Side-chain changes in a nanobody modelled against a dienelactone hydrolase domain-containing protein

The target, a eumetazoan dienelactone hydrolase domain-containing protein (possibly a single domain of it): MVGVTGFGMGGALSLAAGALLQDGVDAIAPFYGIPDEKLCNVSTIKCPVQCHFGALDDMVGFSSRKDAEKLEEKLKAGKVDYEMNIYDGAAHAFTNGIGPNYNTDSCHLALERLFTFMNKSLVE

The starting binder, a 116-residue nanobody: EVQLVESGGGQVETGGSLRLSCQASGSGFSEYHMAWFRQRPGKEREFVATIYAIGGLTTYGSSVKGRFTISRDNAKSTVYLQMNSLKPEDTAVYYCYADREFFASWGQGTQVTVSS

The two are predicted to dock like this:
Amino acid sequence: MVGVTGFGMGGALSLAAGALLQDGVDAIAPFYGIPDEKLCNVSTIKCPVQCHFGALDDMVGFSSRKDAEKLEEKLKAGKVDYEMNIYDGAAHAFTNGIGPNYNTDSCHLALERLFTFMNKSLVE
Amino acid sequence: EVQLVESGGGQVETGGSLRLSCQASGSGFSEYHMAWFRQRPGKEREFVATIYAIGGLTTYGSSVKGRFTISRDNAKSTVYLQMNSLKPEDTAVYYCYADREFFASWGQGTQVTVSS
Repeated sequence: MVGVTGFGMGGALSLAAGALLQDGVDAIAPFYGIPDEKLCNVSTIKCPVQCHFGALDDMVGFSSRKDAEKLEEKLKAGKVDYEMNIYDGAAHAFTNGIGPNYNTDSCHLALERLFTFMNKSLVE
Repeated sequence: EVQLVESGGGQVETGGSLRLSCQASGSGFSEYHMAWFRQRPGKEREFVATIYAIGGLTTYGSSVKGRFTISRDNAKSTVYLQMNSLKPEDTAVYYCYADREFFASWGQGTQVTVSS
């Protein structure tokens, strides 16, 4: 079984992998990145998706709170098995431990959720 | 981590062209996904263009598609934004952005001013 996670543009690619390679991906956990709608249709993803976004993310057109809400609408419309996590107080790249937006509490919570999600989703 | 420095901004008339450059320093440039964002006066920072590390896949914001072209030269650790048919609404500070796994970096920005 294969799980895919990614951060920023890697997060966008993780969703794209799920939509385009369907049989090859068994769980997806994107962090603060959404693929362009002309690249893929996220509503077609067949595996579980655990999303992670910062509530203060201001990268409009890519990972803002409003963009994450639009992503959720598409996943819901496709009946995708998804979980949407939006972290109060976190901005873009809140897991980057050497960056200005590092948010310790949100990062630790997100990584704990990631571990639990992948452990559950990739067992059988 | 990678450090990013933008250049090539300036003042240009409506209909004109500019080419922005973003020089990266640090290791592993070819593994980074690169993008341009911009911040117009009084607006939030918005997506302009992306070029992914693998396969050179590019995507564009709807307001710039057909007018702007993003490219990269891994040998020079540089990403470019060719901006054609410029409009006053393209006036903004343009930021280079790079990410790879947990790492994300912004440049300091370069001002583009399009006069009517």

The site centred on the target's helical Met9, with Leu13 nearby. Around it lay Phe7 on a strand, Asp36 and Leu39, a loop from Asp58 to Phe62, and another from His92 to Ile98. All three of the nanobody's binding loops (CDRs) met Met9, while its framework lay against Met59 to Phe62, with Arg45 and Phe47 making backbone hydrogen bonds to the target's Val60.

Every structure and binding outcome here was computed, with no affinity measurement behind it. Residues are numbered sequentially along each chain, not by an antibody scheme. Each step changed binder residues in the best design so far, called the parent.

1. Ala35 to Tyr in CDR1 came with Tyr52 to Phe and Leu57 to Met in CDR2. Ala35 had rested against the target's Met9, Tyr52 against Met9 and Leu13, and Leu57 against Leu39. The variant was a far poorer predicted binder, and the starting design remained the parent. It had no reliable pose from which to read contacts. A ring replacing alanine's methyl group may have crowded Met9, but the three changes could not be judged separately.

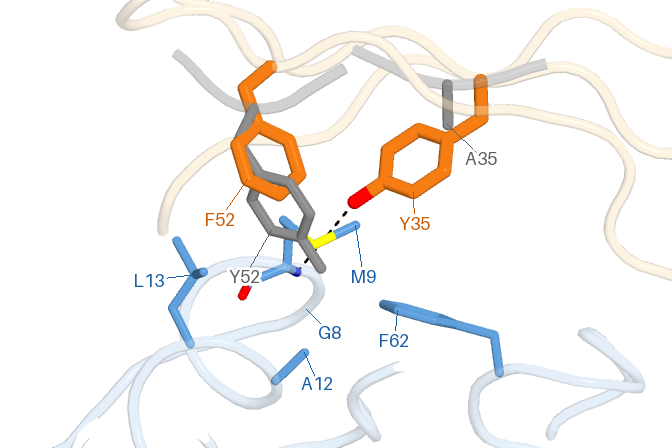
Tyr52 to Phe and Ala35 to Tyr near the target's Met9, Leu13 and Phe62, with old side chains gray, new ones orange and target residues blue. In every panel, a dashed line is a polar contact in that particular model; the text goes by what most predictions agree on, which may be fewer bonds.

2. Tyr52 to Trp, Thr59 to Asp and Phe103 to Arg altered CDR2 and CDR3. The old residues had touched the target's Met9 and Leu13, Asp36, and Ile98, respectively. This design came out far behind in the prediction and was dropped. Its placement was uncertain, and each change offered a possible cause: extra bulk at 52, a negative charge facing Asp36, and a charged group beside nonpolar Ile98.

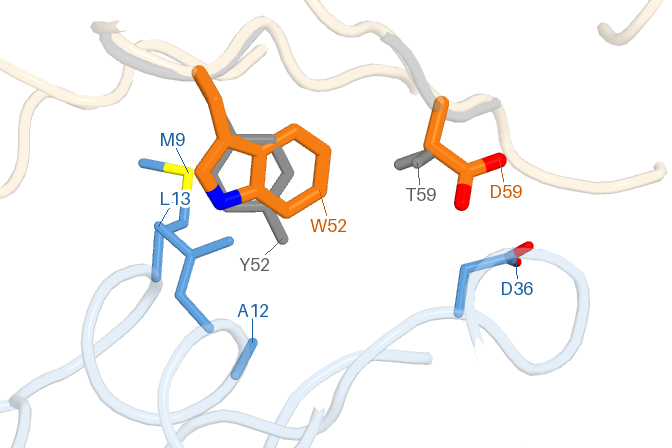
Tyr52 to Trp and Thr59 to Asp, overlaid on the parent's pose, with the target's Met9, Leu13 and Asp36.

3. His33 to Tyr was a single change in CDR1, where the histidine had lain against the target's Met9. The variant was expected to be a much weaker binder and was discarded. No dependable complex emerged. Since nothing else had changed, position 33 was responsible, perhaps because the longer tyrosine did not fit the space beside Met9.

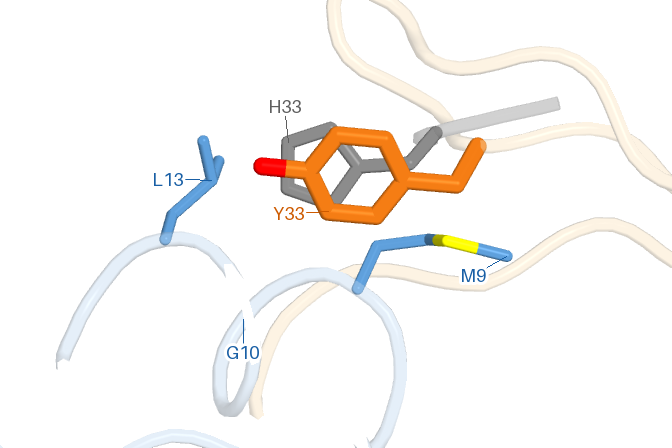
His33 to Tyr beside the target's Met9, Gly10 and Leu13.

4. Ala35 to Trp and Tyr52 to Phe were combined with Ala104 to Leu in CDR3. The first two residues had contacted the target's Met9, Tyr52 also reaching Leu13, and the backbone of Ala104 had hydrogen-bonded to Asn96. The prediction put the variant far behind, so the parent stayed. Its pose was unresolved. As in step 1, a large ring at 35 was a plausible obstacle, though both variants also lacked the hydroxyl of Tyr52.

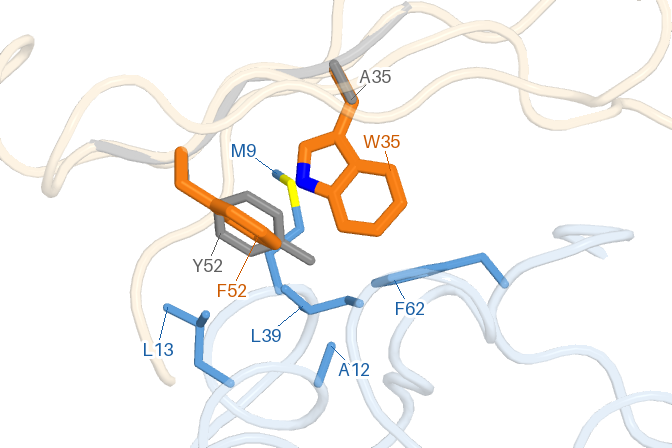
Tyr52 to Phe and Ala35 to Trp, superimposed on the parent's pose, near the target's Met9, Leu13 and Phe62.

5. Asp99 to Ile and Phe102 to His both fell in CDR3. Asp99 had touched the target's Gly8 and Met9 and hydrogen-bonded to the Met9 backbone, while Phe102 had leaned on Phe7 and Thr95. The result was a much poorer predicted binder and was not kept. The model could not place it with confidence. Isoleucine's side chain cannot form hydrogen bonds, and histidine is more polar than phenylalanine, so either contact may have suffered.

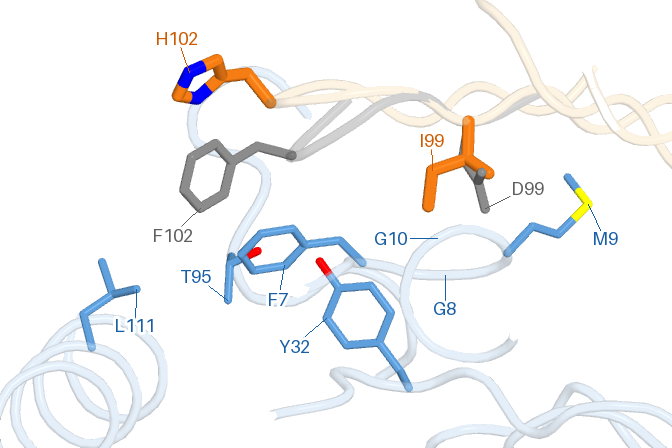
Asp99 to Ile and Phe102 to His, laid onto the parent's pose, with the target's Phe7, Gly8, Met9 and Thr95.

6. Tyr52 to Arg and Asp99 to Asn changed the ring that met the target's Met9 and Leu13 and the acid that bonded to the Met9 backbone. Much weaker binding was expected, and the parent was retained. There was no trustworthy structure to inspect. Arginine may have suited those nonpolar neighbours badly, and asparagine, though shaped like aspartate, is a weaker hydrogen-bond acceptor.

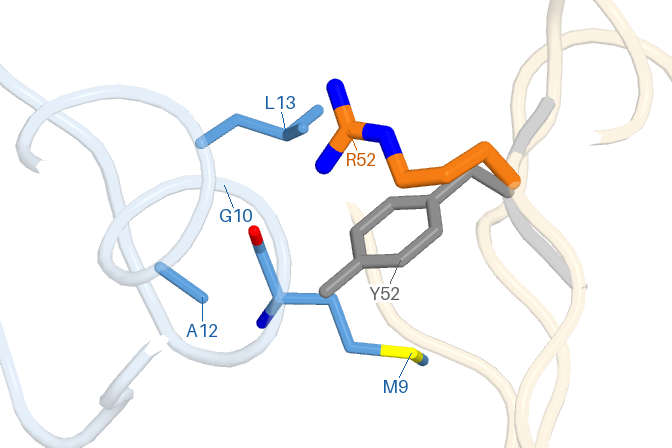
Tyr52 to Arg, overlaid on the parent's pose, near the target's Met9, Ala12 and Leu13.

7. Met34 to Arg changed a CDR1 residue that had only grazed the target's Met9. The variant came out about level in the prediction and was not adopted. Arginine made equally little contact. This position usually points into the nanobody's own fold, which could explain why it mattered less to the interface than its neighbour His33.

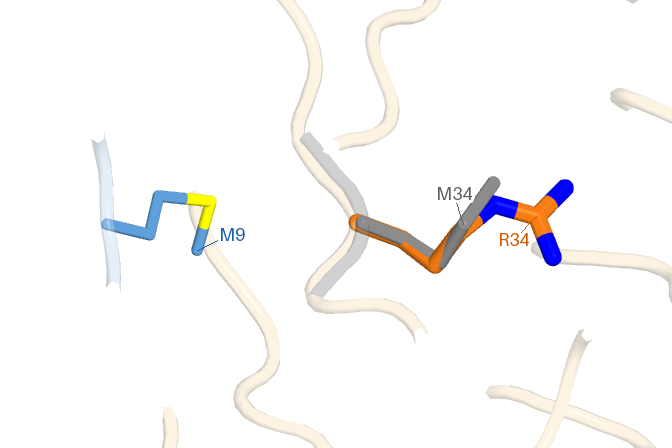
Met34 to Arg with the target's Met9.

8. Phe102 to Ile and Phe103 to Leu replaced two CDR3 rings with branched aliphatic side chains. Phe102 had contacted the target's Phe7 and Thr95, and Phe103 had contacted Ile98. This design was a better predicted binder and became the parent. Ile102 still met Phe7 but touched Asn96 instead of Thr95, while Leu103 stayed against Ile98. Smaller side chains that remained hydrophobic may have let the loop settle more comfortably, although the gain belonged to the pair.

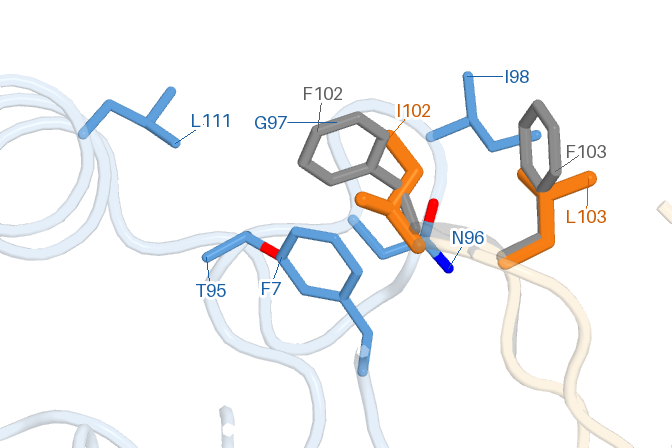
Phe102 to Ile and Phe103 to Leu among the target's Phe7, Thr95, Asn96 and Ile98.

9. Thr50 to Asn and Tyr52 to Phe in CDR2 accompanied Asp99 to Leu. All three old residues had touched the target's Met9, with Tyr52 also meeting Leu13 and Asp99 supplying a hydrogen bond. The variant fell far behind in the prediction and was set aside. No convincing pose was found. Losing the bond from Asp99 was one possible cause, and putting a more polar amide against Met9 was another.

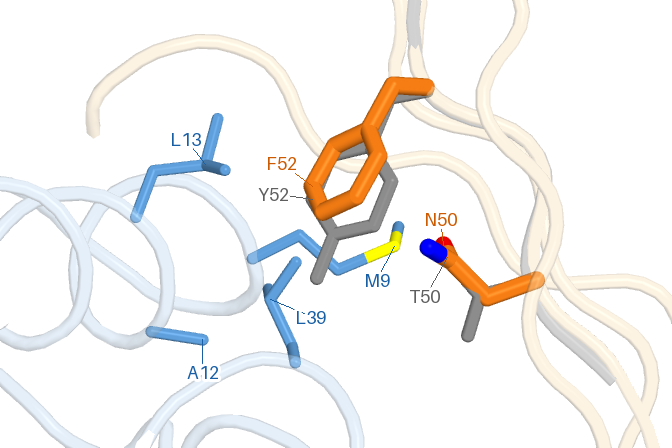
Tyr52 to Phe and Thr50 to Asn, superimposed on the parent's pose, with the target's Met9, Leu13 and Leu39.

10. Tyr97 to His and Ala104 to Ile lay toward opposite ends of CDR3. Tyr97 had touched the target's Met9, Met59 and His92 and hydrogen-bonded to His92, while Ala104 had bonded to Asn96 through its backbone. The variant was expected to bind far more weakly and went no further. His97 only brushed Met59. Ile104 met Ala93, and a backbone bond to Asn96 now came from the binder's Ile102. Histidine was probably too short to span the space tyrosine had filled, though Ile104 may have contributed to the loss.

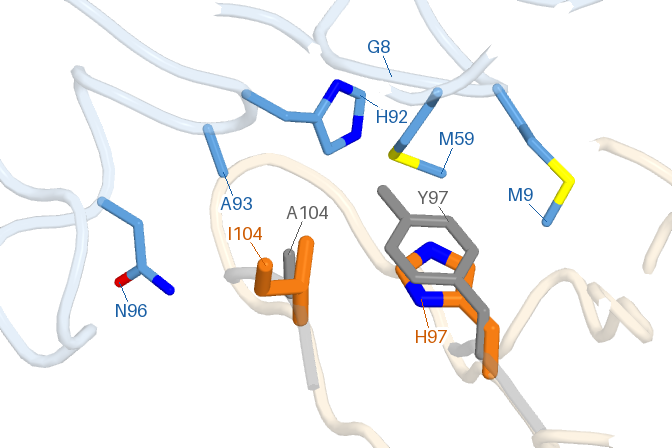
Tyr97 to His and Ala104 to Ile near the target's Met9, Met59, His92, Ala93 and Asn96.

11. Leu57 to Ile was paired with Ala104 to Ser. Leu57 had rested on the target's Leu39, and Ala104 had made its backbone bond to Asn96. Predicted binding was essentially unchanged, and the parent stood. Ile57 scarcely reached Leu39, and Ser104 lay only loosely against Ala93 and Asn96. That both contacts could fade at so little cost suggested neither was essential.

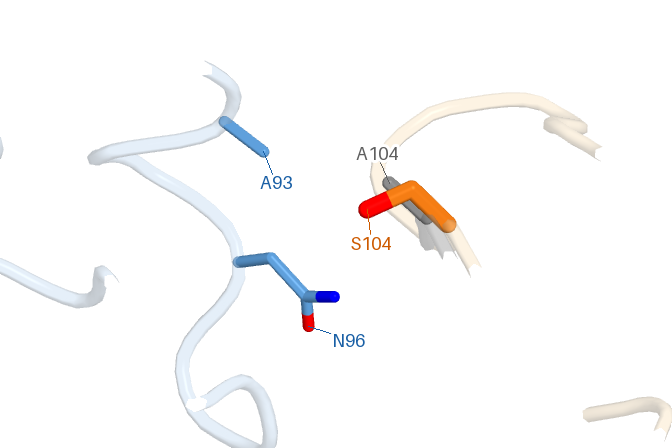
Ala104 to Ser beside the target's Ala93 and Asn96.

12. Tyr97 to Arg alone replaced the ring lying among the target's Met9, Met59 and His92. The prediction placed it about even with the parent, which was kept. Arg97 still touched Met9 and His92 and hydrogen-bonded to His92, but lost Met59. Elsewhere, the binder's Glu44, Arg45 and Thr59 gained contacts with the target's Asp58, Met59 and Leu39, respectively, and Asp99 left Gly8. A long side chain with a polar tip could apparently do much of tyrosine's job.

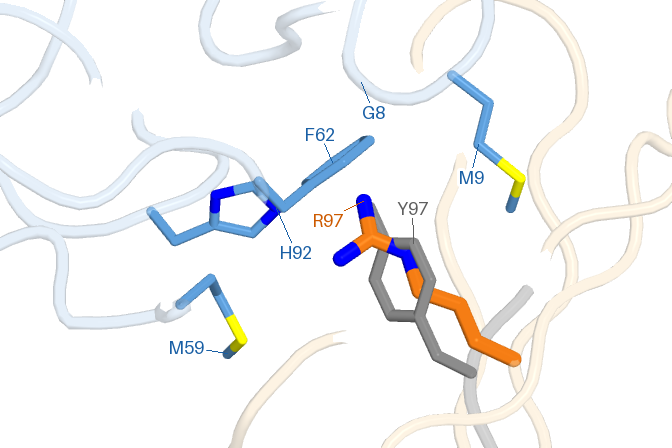
Tyr97 to Arg with the target's Met9, Met59, Phe62 and His92.

13. Met34 to Val, Gly56 to Ser and Glu101 to Tyr made one change in each CDR. Met34 had grazed the target's Met9, Gly56 had no consistent contact, and Glu101 had only brushed Phe7. The variant was expected to be a stronger binder, and all three changes passed into the new parent. The new residues touched the target as little as the old ones, so the contacts did not explain the gain.

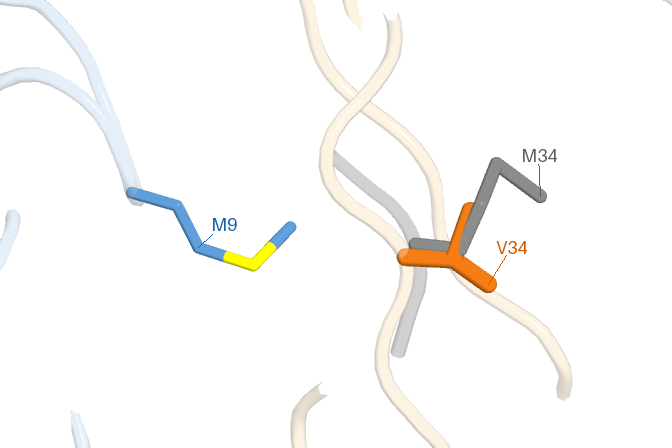
Met34 to Val near the target's Met9.

14. Val34 to Met, a reversion, came with Tyr52 to Trp and Tyr97 to Phe. Val34 had been marginal to the target's Met9, Tyr52 had met Met9 and Leu13, and Tyr97 had met Met9, Met59 and His92. This was a far poorer predicted binder and was dropped. Its pose could not be established. Phe97 lacked the hydroxyl for bonding to His92, and Trp52 may have been too bulky. Met34 seemed a less likely cause, having been present in earlier parents.

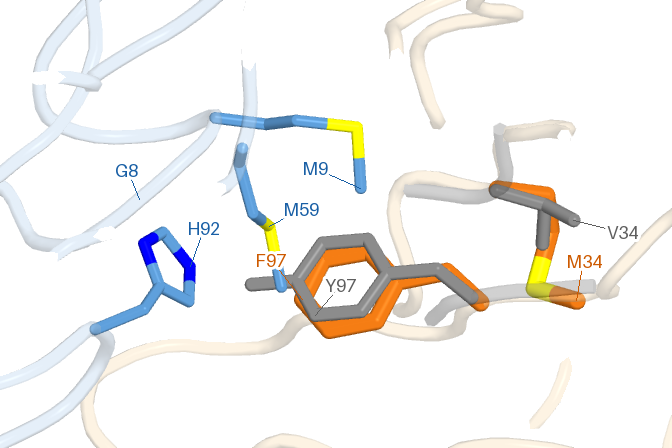
Tyr97 to Phe and Val34 to Met with the target's Met9, Met59 and His92.

15. Ala104 to Asp changed a residue that, in this parent, only lightly touched the target's Ala93 and Asn96. The variant came out ahead in the prediction and became the parent. Asp104 hydrogen-bonded to Asn96, while the binder's Tyr97 stopped pressing against His92 but kept its hydrogen bond there. A carboxylate is a good partner for an asparagine amide, so the new bond was the likely source of the gain.

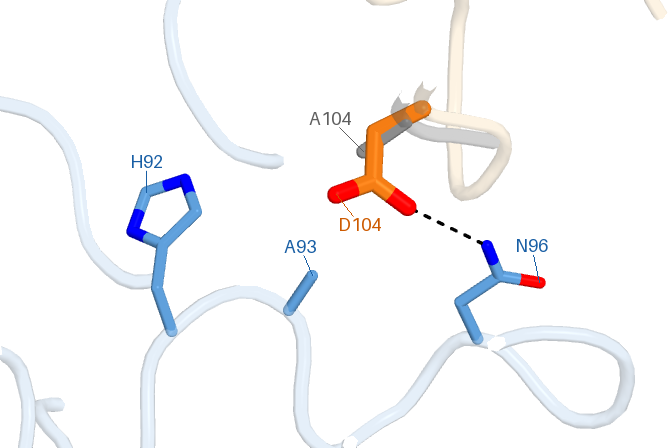
Ala104 to Asp near the target's His92, Ala93 and Asn96.

16. Tyr97 to Leu, Ala98 to Pro and Tyr101 to Phe all lay in CDR3. Tyr97 had contacted the target's Met9 and Met59 and bonded to His92, whereas Ala98 and Tyr101 had just skimmed Met9 and Phe7, respectively. The variant was expected to be a much weaker binder, and the parent was kept. No credible pose resulted. Leucine could not supply the bond to His92, and proline may have distorted the backbone next to Asp99.

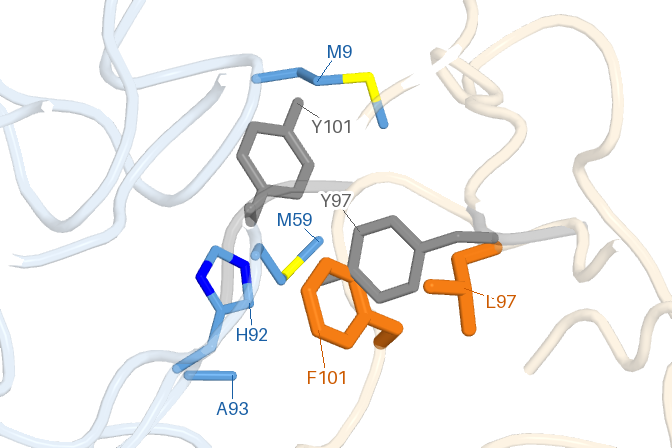
Tyr101 to Phe and Tyr97 to Leu, laid onto the parent's pose, with the target's Met9, Met59, His92 and Ala93.

The best design overall came from step 15: EVQLVESGGGQVETGGSLRLSCQASGSGFSEYHVAWFRQRPGKEREFVATIYAIGSLTTYGSSVKGRFTISRDNAKSTVYLQMNSLKPEDTAVYYCYADRYILDSWGQGTQVTVSS

It carried Val34, Ser56, Tyr101, Ile102, Leu103 and Asp104. It was a far better predicted binder than the starting design, with a confidently modelled interface.

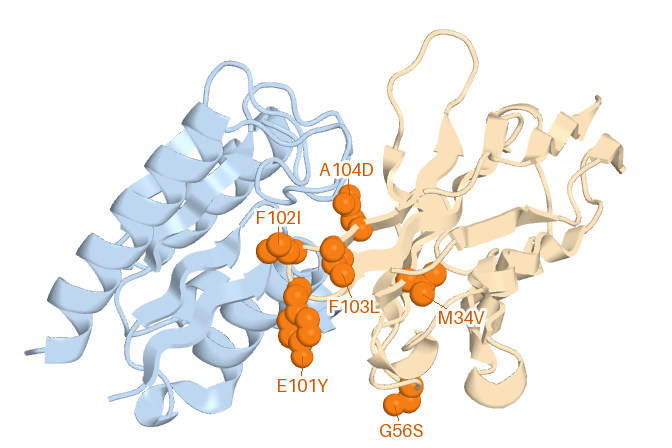
The whole final complex, with the target pale blue, the binder pale orange and the side chains that differ from the start as orange spheres.

The predictions favoured preserving the binder's cluster around the target's Met9: His33, a small Ala35, Thr50, Tyr52 and the hydrogen-bonding Asp99. Every variant that altered this cluster fared far worse, although only His33 was changed alone. The framework contacts with the target's Met59 to Phe62 persisted, but those binder positions were never varied.

In CDR3, the predictions favoured a long side chain at 97 able to hydrogen-bond to the target's His92, either tyrosine or arginine. They also favoured branched hydrophobic residues at 102 and 103, facing Phe7 and Ile98, and aspartate at 104 to pair with Asn96. They argued against tyrosine at 33 and, less directly, against large rings at 35, replacements for Tyr52 or Asp99, and short or nonpolar residues at 97.